Client: The target is ribosomal RNA large subunit methyltransferase H: MKIKIICVGYLKQKPLNDLIADYKKQIKDITILEIPDEKELQGMKKEGEQILNKISKDEYVIALAIEGKKMTSEAFASVLDKVTTFQTPQITFIIGGSFGLSDEVKERSNMLLSFSDFTFPHQLMRLMLIEQIYRAISILKNHPYHK

The starting nanobody, numbered sequentially, is: QVQLQESGGGLVQAGGSLRLSCAASERNLIIHTVGWFRQGPGKEREFAAAILLSTGKTYYADSVKGRFTISRDNDKNTVYLQMNSLKPDDTAVYYCAATVYYSGGKYYDPGEYDYWGQGTQVTVSS

Structure prediction before any mutation:
């Protein structure tokens, strides 16, 4: 299982970076890529192009979007297991910038994923995502982290 | 091995309706796009409709817009083509097709689809 997280924007908040780093150390084969955040809505297409340039044809792409599918931690773990067992070892997550994700990025995606109907800061979503990835791996290993 | 199976074809009077179904035999592959194509007598195979399973976004050929509706049932891994207000010109063999890859927006191109059904005949009489 190879994990890539593509994030729009640079995370500057040290407490969040430290927590993310702690989870990252516990996940084998994980990469986090940051894309420059555009200041205006028109830049969303440029962000989308930069994101798509980091993705090859054979990657399974999960984009975070509020209109995406909601699921339990167990269902999420099952998706990662099924994809990596039967389709591709490379799973790529996308977290958009302030204006969300372009239509092209969403159309490229194999799945849209939603954590909640709540709106969260993108920096906090990054932490929540890596924690849920770690939880999913723990479920698949029967590690006691998940209860 | 993925095998697609169409059903729901048949004979119908003009102005009538049919619903086609497309089911995949293999549940281990996660399909990105399902498309419906049709081939009328003496004609080339042409695009009718497509759905992106990630977003639910749908696309239609101009000749079927407003009359045909593509939809999915997530629980059964089945895609439907509801065909209303049928015309004799809609007479064709209807094929479902699927790909596990994003087509780059070329959902209308049969060359972008890796898996094909055997086809189901739709005949619209006057």
């Amino acid at each position: 299982m190879k994990i890539k997280i593509i994030c729009v924007g640079y995370l500057k908040q040290k407490p969040l970076n430290d927590l993310i780093a702690d989870y990252k150390k516990q996940i084998k084969d994980i990469t986090i890529l940051e894309i420059p955040d555009e200041k205006e809505l028109q830049g969303m297409k440029k962000e989308g192009e930069q994101i798509l340039n980091k993705i090859s044809k054979d990657e399974y792409v999960i984009a975070l979007a509020i209109e995406g599918k909601k699921m339990t931690s167990e269902a999420f773990a099952s998706v990662l297991d099924k994809v990596t067992t039967f389709q591709t070892p490379q799973i790529t997550f996308i977290i958009g910038g302030s204006f969300g994700l372009s239509d092209e990025v969403k159309e490229r995606s194999n799945m849209l994923l939603s954590f909640s109907d709540f709106t969260f800061p993108h920096q906090l979503m990054r932490l929540m995502l890596i924690e849920q990835i770690y939880r999913a791996i723990s479920i698949l290993k029967n590690h006691p982290y998940h209860k | 091995q993925v095998q697609l199976q169409e059903s729901g074809g048949g004979l119908v009077q003009a102005g009538g309706s049919l619903r086609l179904s497309c089911a995949a035999s293999e549940r281990n592959l996660i399909i990105h796009t399902v498309g419906w194509f049709r081939q009328g007598p003496g004609k080339e195979r042409e695009f009718a409709a497509a759905i992106l399973l990630s977003t639910g976004k749908t696309y239609y050929a101009d000749s079927v817009k407003g009359r045909f509706t593509i939809s999915r049932d997530n629980d059964k891994n089945t895609v439907y083509l509801q065909m209303n207000s049928l015309k004799p010109d809609d007479t064709a063999v209807y094929y479902c097709a699927a790909t596990v890859y994003y087509s780059g927006g070329k959902y209308y191109d049969p060359g972008e689809y890796d898996y094909w059904g055997q086809g189901t005949q739709v005949t619209v009489s006057s």

Consultant: All structures here are modeled, so every effect on binding is a prediction rather than a measurement.

Client: Take methionine in place of the binder's Leu29, which grazes target Gln87, and phenylalanine in place of Leu52, which rests on target Glu107. Which binds more strongly, this design or the start?

Consultant: The start is predicted to, and remains the baseline. The variant has no reliable pose, so contacts cannot explain the loss.

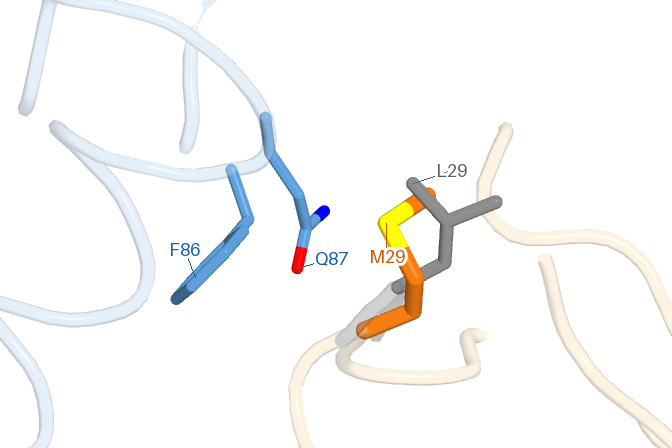
Methionine in place of Leu29 near target Phe86 and Gln87, with old side chains gray, new ones orange and target residues blue. Throughout, dashed lines are the polar contacts of just the one model drawn; some don't hold up in repeat predictions, and the text doesn't count them.

Client: In CDR3, Tyr101 lies against target Lys57 and Asp58, and Tyr102 against target Glu107 and Arg108. What is the expected effect of arginine in place of Tyr101 and tryptophan in place of Tyr102?

Consultant: They should enhance binding, and both enter the baseline. Arg101 forms a salt bridge with target Asp58, while Trp102 rests on target Arg108. The binder's Glu112 also pairs with target Lys57, and Leu29 meets target Phe86 and Gln87. Complementary charges and a broader ring plausibly help, though their shares are unknown.

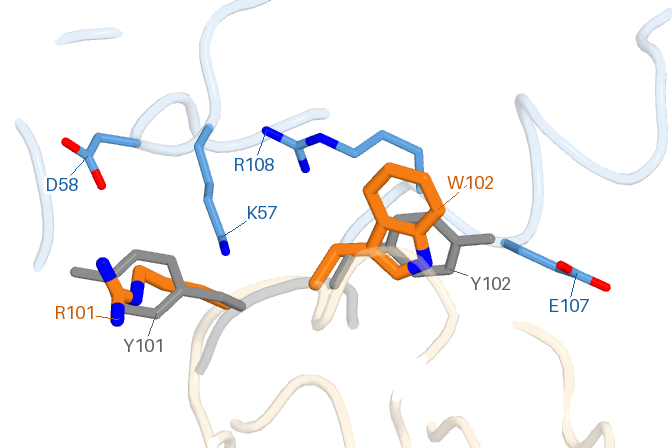
Arginine in place of Tyr101 and tryptophan in place of Tyr102, with target Lys57, Asp58, Glu107 and Arg108.

Client: In CDR2, Ser54 hydrogen-bonds to the target's Ser109 backbone and touches its Asn110; Thr55 contacts target Lys106. What would you expect from isoleucine in place of Ser54 and tyrosine in place of Thr55?

Consultant: Expect much weaker binding. No dependable pose emerges; two larger side chains may crowd this patch.

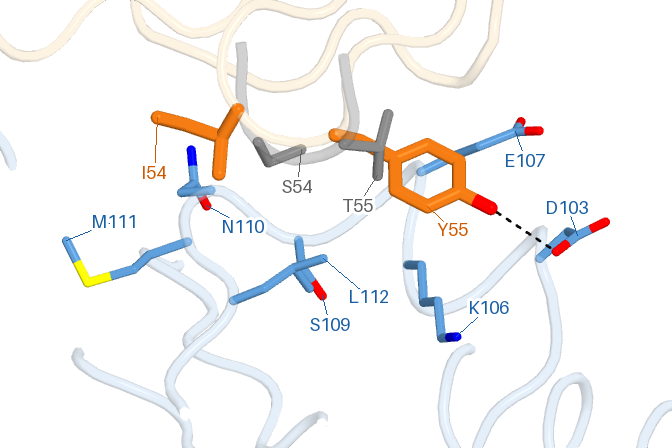
Isoleucine in place of Ser54 and tyrosine in place of Thr55, with target Lys106, Ser109 and Asn110.

Client: Rank serine in place of both Asn28 and Thr99 against the baseline. Asn28, in CDR1, touches target Phe86; Thr99, in CDR3, has no lasting contact.

Consultant: The variant appears stronger in the predictions and becomes the baseline. Neither serine holds the target, but Leu29 leaves target Phe86 and Gln87 for Val79 and Lys82, adding a backbone hydrogen bond with target Tyr60, which Ile30 no longer touches. The benefit may be indirect, through a reseated CDR1.

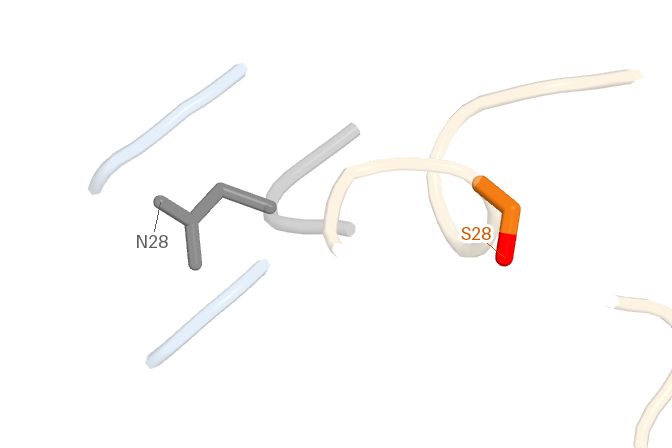
Serine in place of Asn28, with the old binder laid onto the new pose.

Client: Briefly, what should asparagine in place of both Ser54 and Val100 do? Ser54 bonds to the target's Ser109 backbone, and Val100's backbone to target Gln87.

Consultant: It is expected to diminish binding greatly. Asn100 keeps the backbone bond, and Asn54 bonds to target Lys106 and Ser109 and touches Met111. However, Arg101 loses its salt bridge, which the extra hydrogen bonds may not repay.

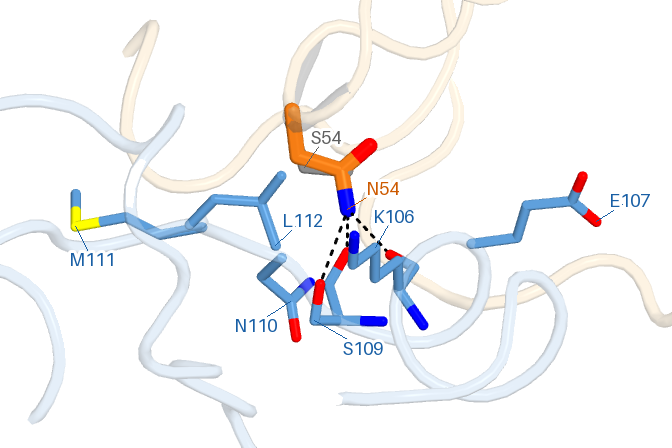
Asparagine in place of Ser54, with target Lys106, Ser109 and Met111.

Client: Leu29 now nestles against target Val79, Lys82 and Val83, while CDR2's Tyr59 brushes target Glu107. What if we put valine in place of Leu29 and lysine in place of Tyr59?

Consultant: Expect far weaker binding. Lys59 gains a salt bridge with target Glu107, but Val29 sits by target Phe86 and Gln87, without the Tyr60 bond. Neighboring CDR1 contacts shift, and Val100 loses its hydrogen bond. Valine may be too short for leucine's seat.

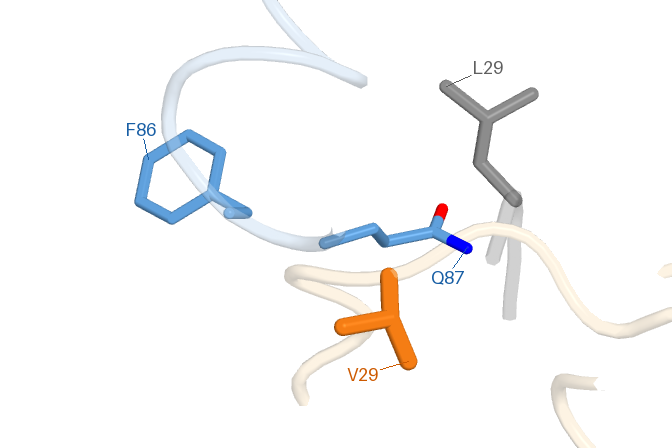
Valine in place of Leu29 near target Phe86 and Gln87, with the old binder laid onto the new pose.

Client: How does asparagine in place of Thr55, with lysine in place of Arg101, rank? Thr55 touches target Lys106; Arg101 touches target Lys57 and pairs with Asp58.

Consultant: The baseline is predicted to bind much more strongly. The variant's placement is uncertain, and keeping a positive charge at 101 does not suffice in this combination.

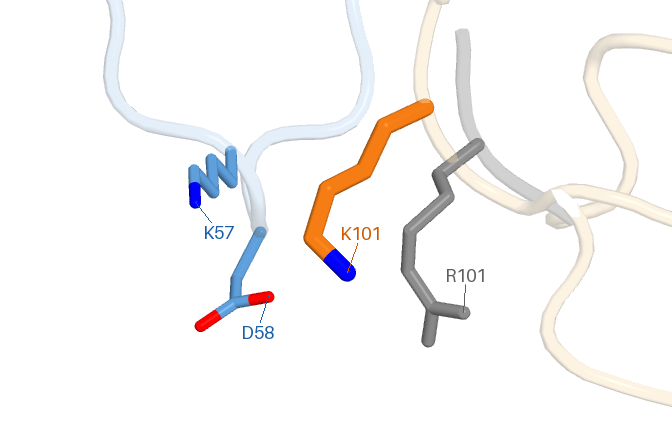
Lysine in place of Arg101, with target Lys57 and Asp58.

Client: What is the short answer for glutamate in place of Leu52 and serine in place of Thr55? The originals lean on target Glu107 and Lys106, respectively.

Consultant: Binding is expected to fall sharply, with no trustworthy pose. Glutamate could be repelled by target Glu107, and serine lacks threonine's methyl group for packing.

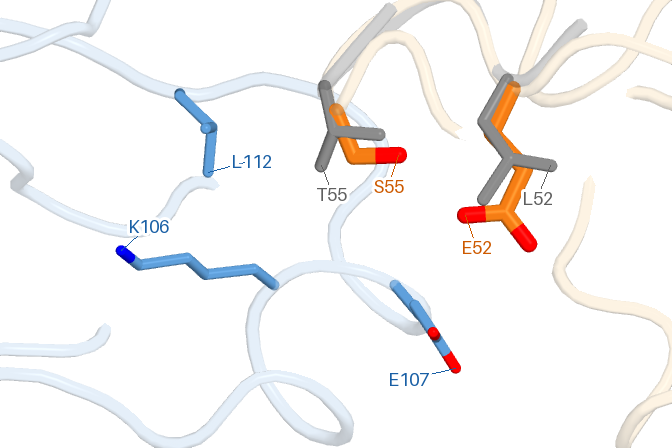
Glutamate in place of Leu52 and serine in place of Thr55, with target Lys106 and Glu107.

Client: What would you expect from alanine in place of Leu29, at the target's Val79 and Val83, and leucine in place of Arg101, the partner of target Asp58?

Consultant: Much weaker binding, probably. The pose is unresolved, but the design plausibly gives up a hydrophobic anchor and a charge pair together.

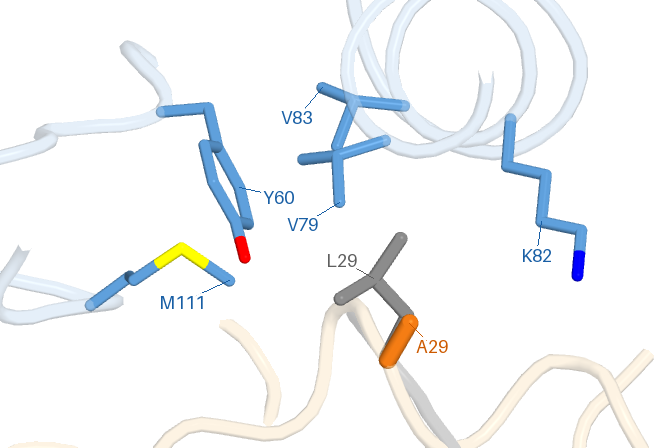
Alanine in place of Leu29 near target Tyr60, Val79, Lys82 and Val83, with the variant laid onto the earlier pose.

Client: Rank valine in place of Ile30, which touches target Gln87, together with aspartate in place of Ser54, which bonds to target Ser109.

Consultant: The baseline comes out far stronger in the predictions. Without a credible variant pose, I can only suggest that a charge close to the target's backbone is costly.

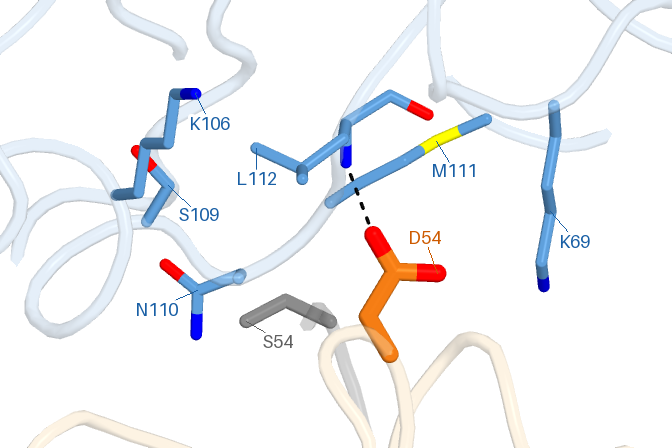
Aspartate in place of Ser54, with target Lys106, Ser109, Asn110 and Met111.

Client: The binder's own Lys57, in CDR2, forms a salt bridge with target Glu107. What effect should arginine in place of Lys57 have?

Consultant: It is expected to diminish binding. Arg57 pairs with both Asp103 and Glu107 of the target, and the binder's Tyr59 gains a hydrogen bond to Glu107. These added contacts leave the loss unexplained.

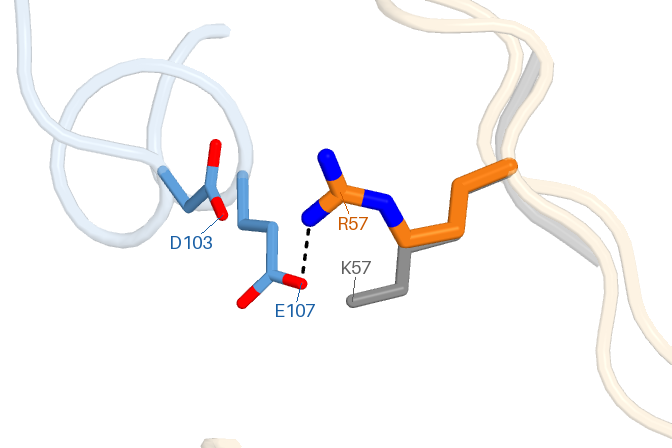
Arginine in place of the binder's Lys57, with target Asp103 and Glu107.

Client: Suppose we use serine in place of Ile30, beside target Gln87, and tyrosine in place of Arg101, paired with target Asp58.

Consultant: Expect considerably weaker binding. Ser30 still touches target Gln87, and Tyr101 lies against target Lys57 and Asp58. The salt bridge and Val100's backbone bond disappear, and both losses may contribute.

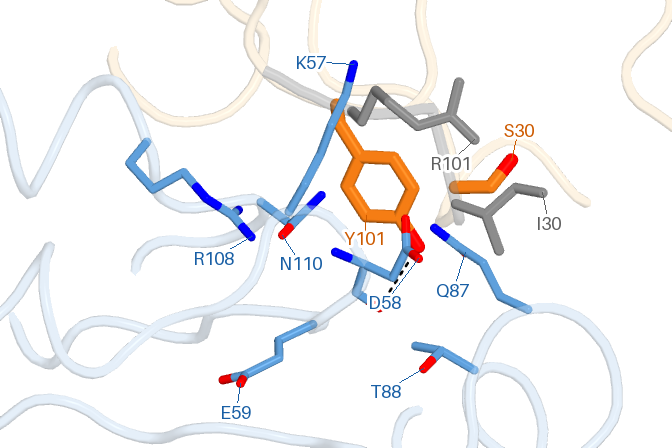
Serine in place of Ile30 and tyrosine in place of Arg101, with target Lys57, Asp58 and Gln87.

Client: Which is stronger, the baseline or a design with aspartate in place of Ser54 and serine in place of Thr55? The originals meet target Ser109 and Lys106, respectively.

Consultant: The baseline, by a wide predicted margin. No convincing pose forms. Each mutation has also lost in another pairing, but neither appears alone, so blame is uncertain.

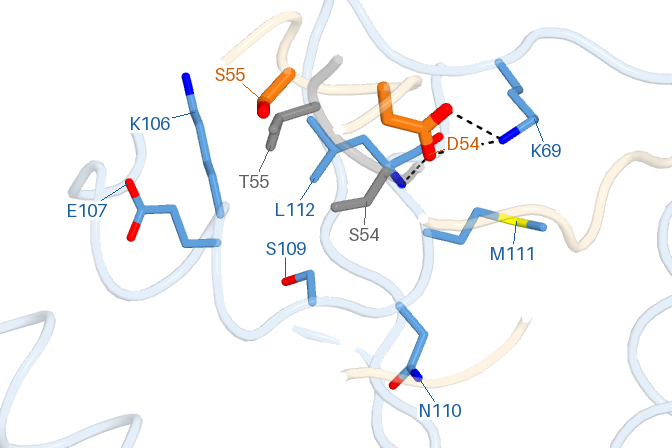
Aspartate in place of Ser54 and serine in place of Thr55, with target Lys106, Ser109 and Asn110.

Client: For my report, what is expected from just phenylalanine in place of Arg101, which contacts target Lys57 and Asp58?

Consultant: Reduced binding is expected. The ring touches both residues but cannot form a salt bridge, suggesting that the charge pair matters.

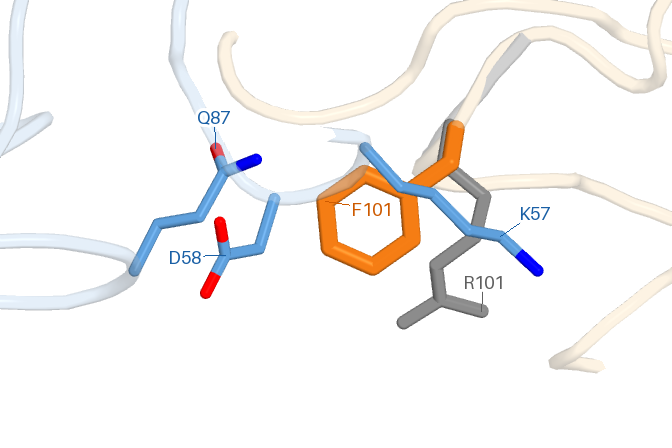
Phenylalanine in place of Arg101, with target Lys57 and Asp58.

Client: What would you expect from alanine in place of Ser54, the hydrogen-bond partner of the target's Ser109 backbone?

Consultant: Stronger binding, probably, making this the new baseline. Ala54 gives up the bond and tucks against target Asn110 and Met111. Since every design with a larger residue here loses, a small, snug side chain seems to matter more than hydrogen bonding.

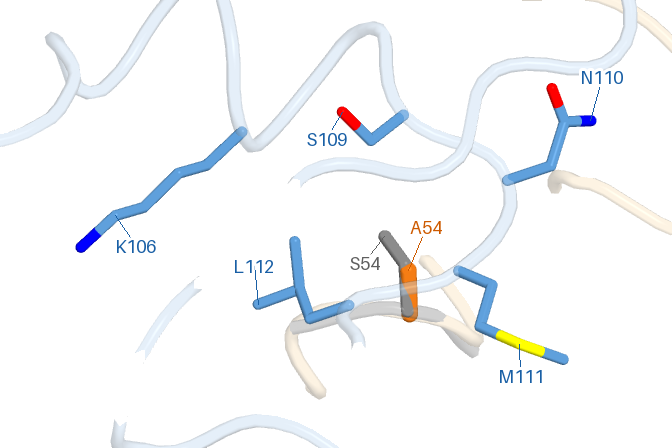
Alanine in place of Ser54, with target Ser109, Asn110 and Met111.

Client: Rank glutamine in place of Leu53, which has no persistent contact, plus leucine in place of Val100, which skims target Asn110.

Consultant: The predictions look equivalent, so the baseline stays. Gln53 makes no stable contact and Leu100 only grazes target Gln87 and Asn110, so both side chains seem peripheral.

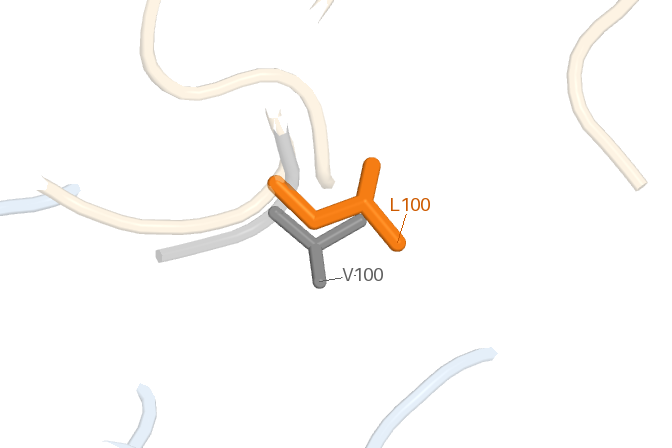
Leucine in place of Val100.

Client: Which design is best overall?

Consultant: The one carrying Ser28, Ala54, Ser99, Arg101 and Trp102. It is predicted to bind far better than the start, with moderate confidence in its interface: QVQLQESGGGLVQAGGSLRLSCAASERSLIIHTVGWFRQGPGKEREFAAAILLATGKTYYADSVKGRFTISRDNDKNTVYLQMNSLKPDDTAVYYCAASVRWSGGKYYDPGEYDYWGQGTQVTVSS

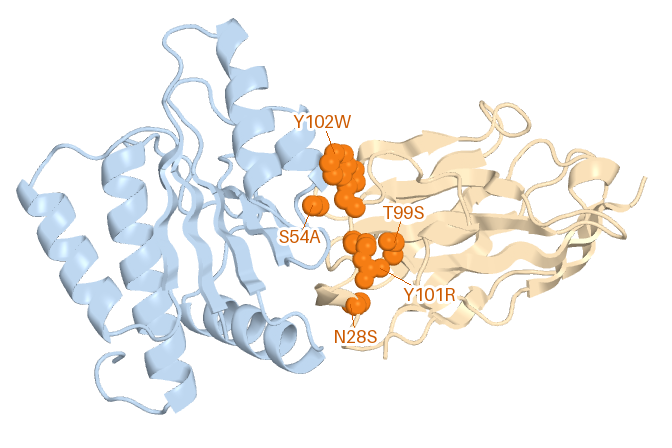
The final complex, with the target pale blue, the binder pale orange and the changed side chains as orange spheres.

Client: What does this target want from a binder?

Consultant: In CDR1, the predictions favor leucine at 29 against the target's helical Val79, Lys82 and Val83. Arg27 and Ile30 cover target Phe86, and His32 bonds to the target backbone from Glu107 to Ser109, although neither Arg27 nor His32 is varied.

In CDR2, they favor a small, nonpolar Ala54 against target Asn110 and Met111, Thr55 on target Lys106, and Leu52 and Lys57 at target Glu107. In CDR3, they favor Arg101 paired with target Asp58, alongside aromatic Trp102 over target Glu107 and Arg108.

They disfavor shortening Leu29, bulk or charge at 54, an acid at 52, arginine at 57 and neutral residues at 101, though much of that evidence comes from paired mutations. Extra salt bridges or hydrogen bonds alone do not guarantee better predicted binding.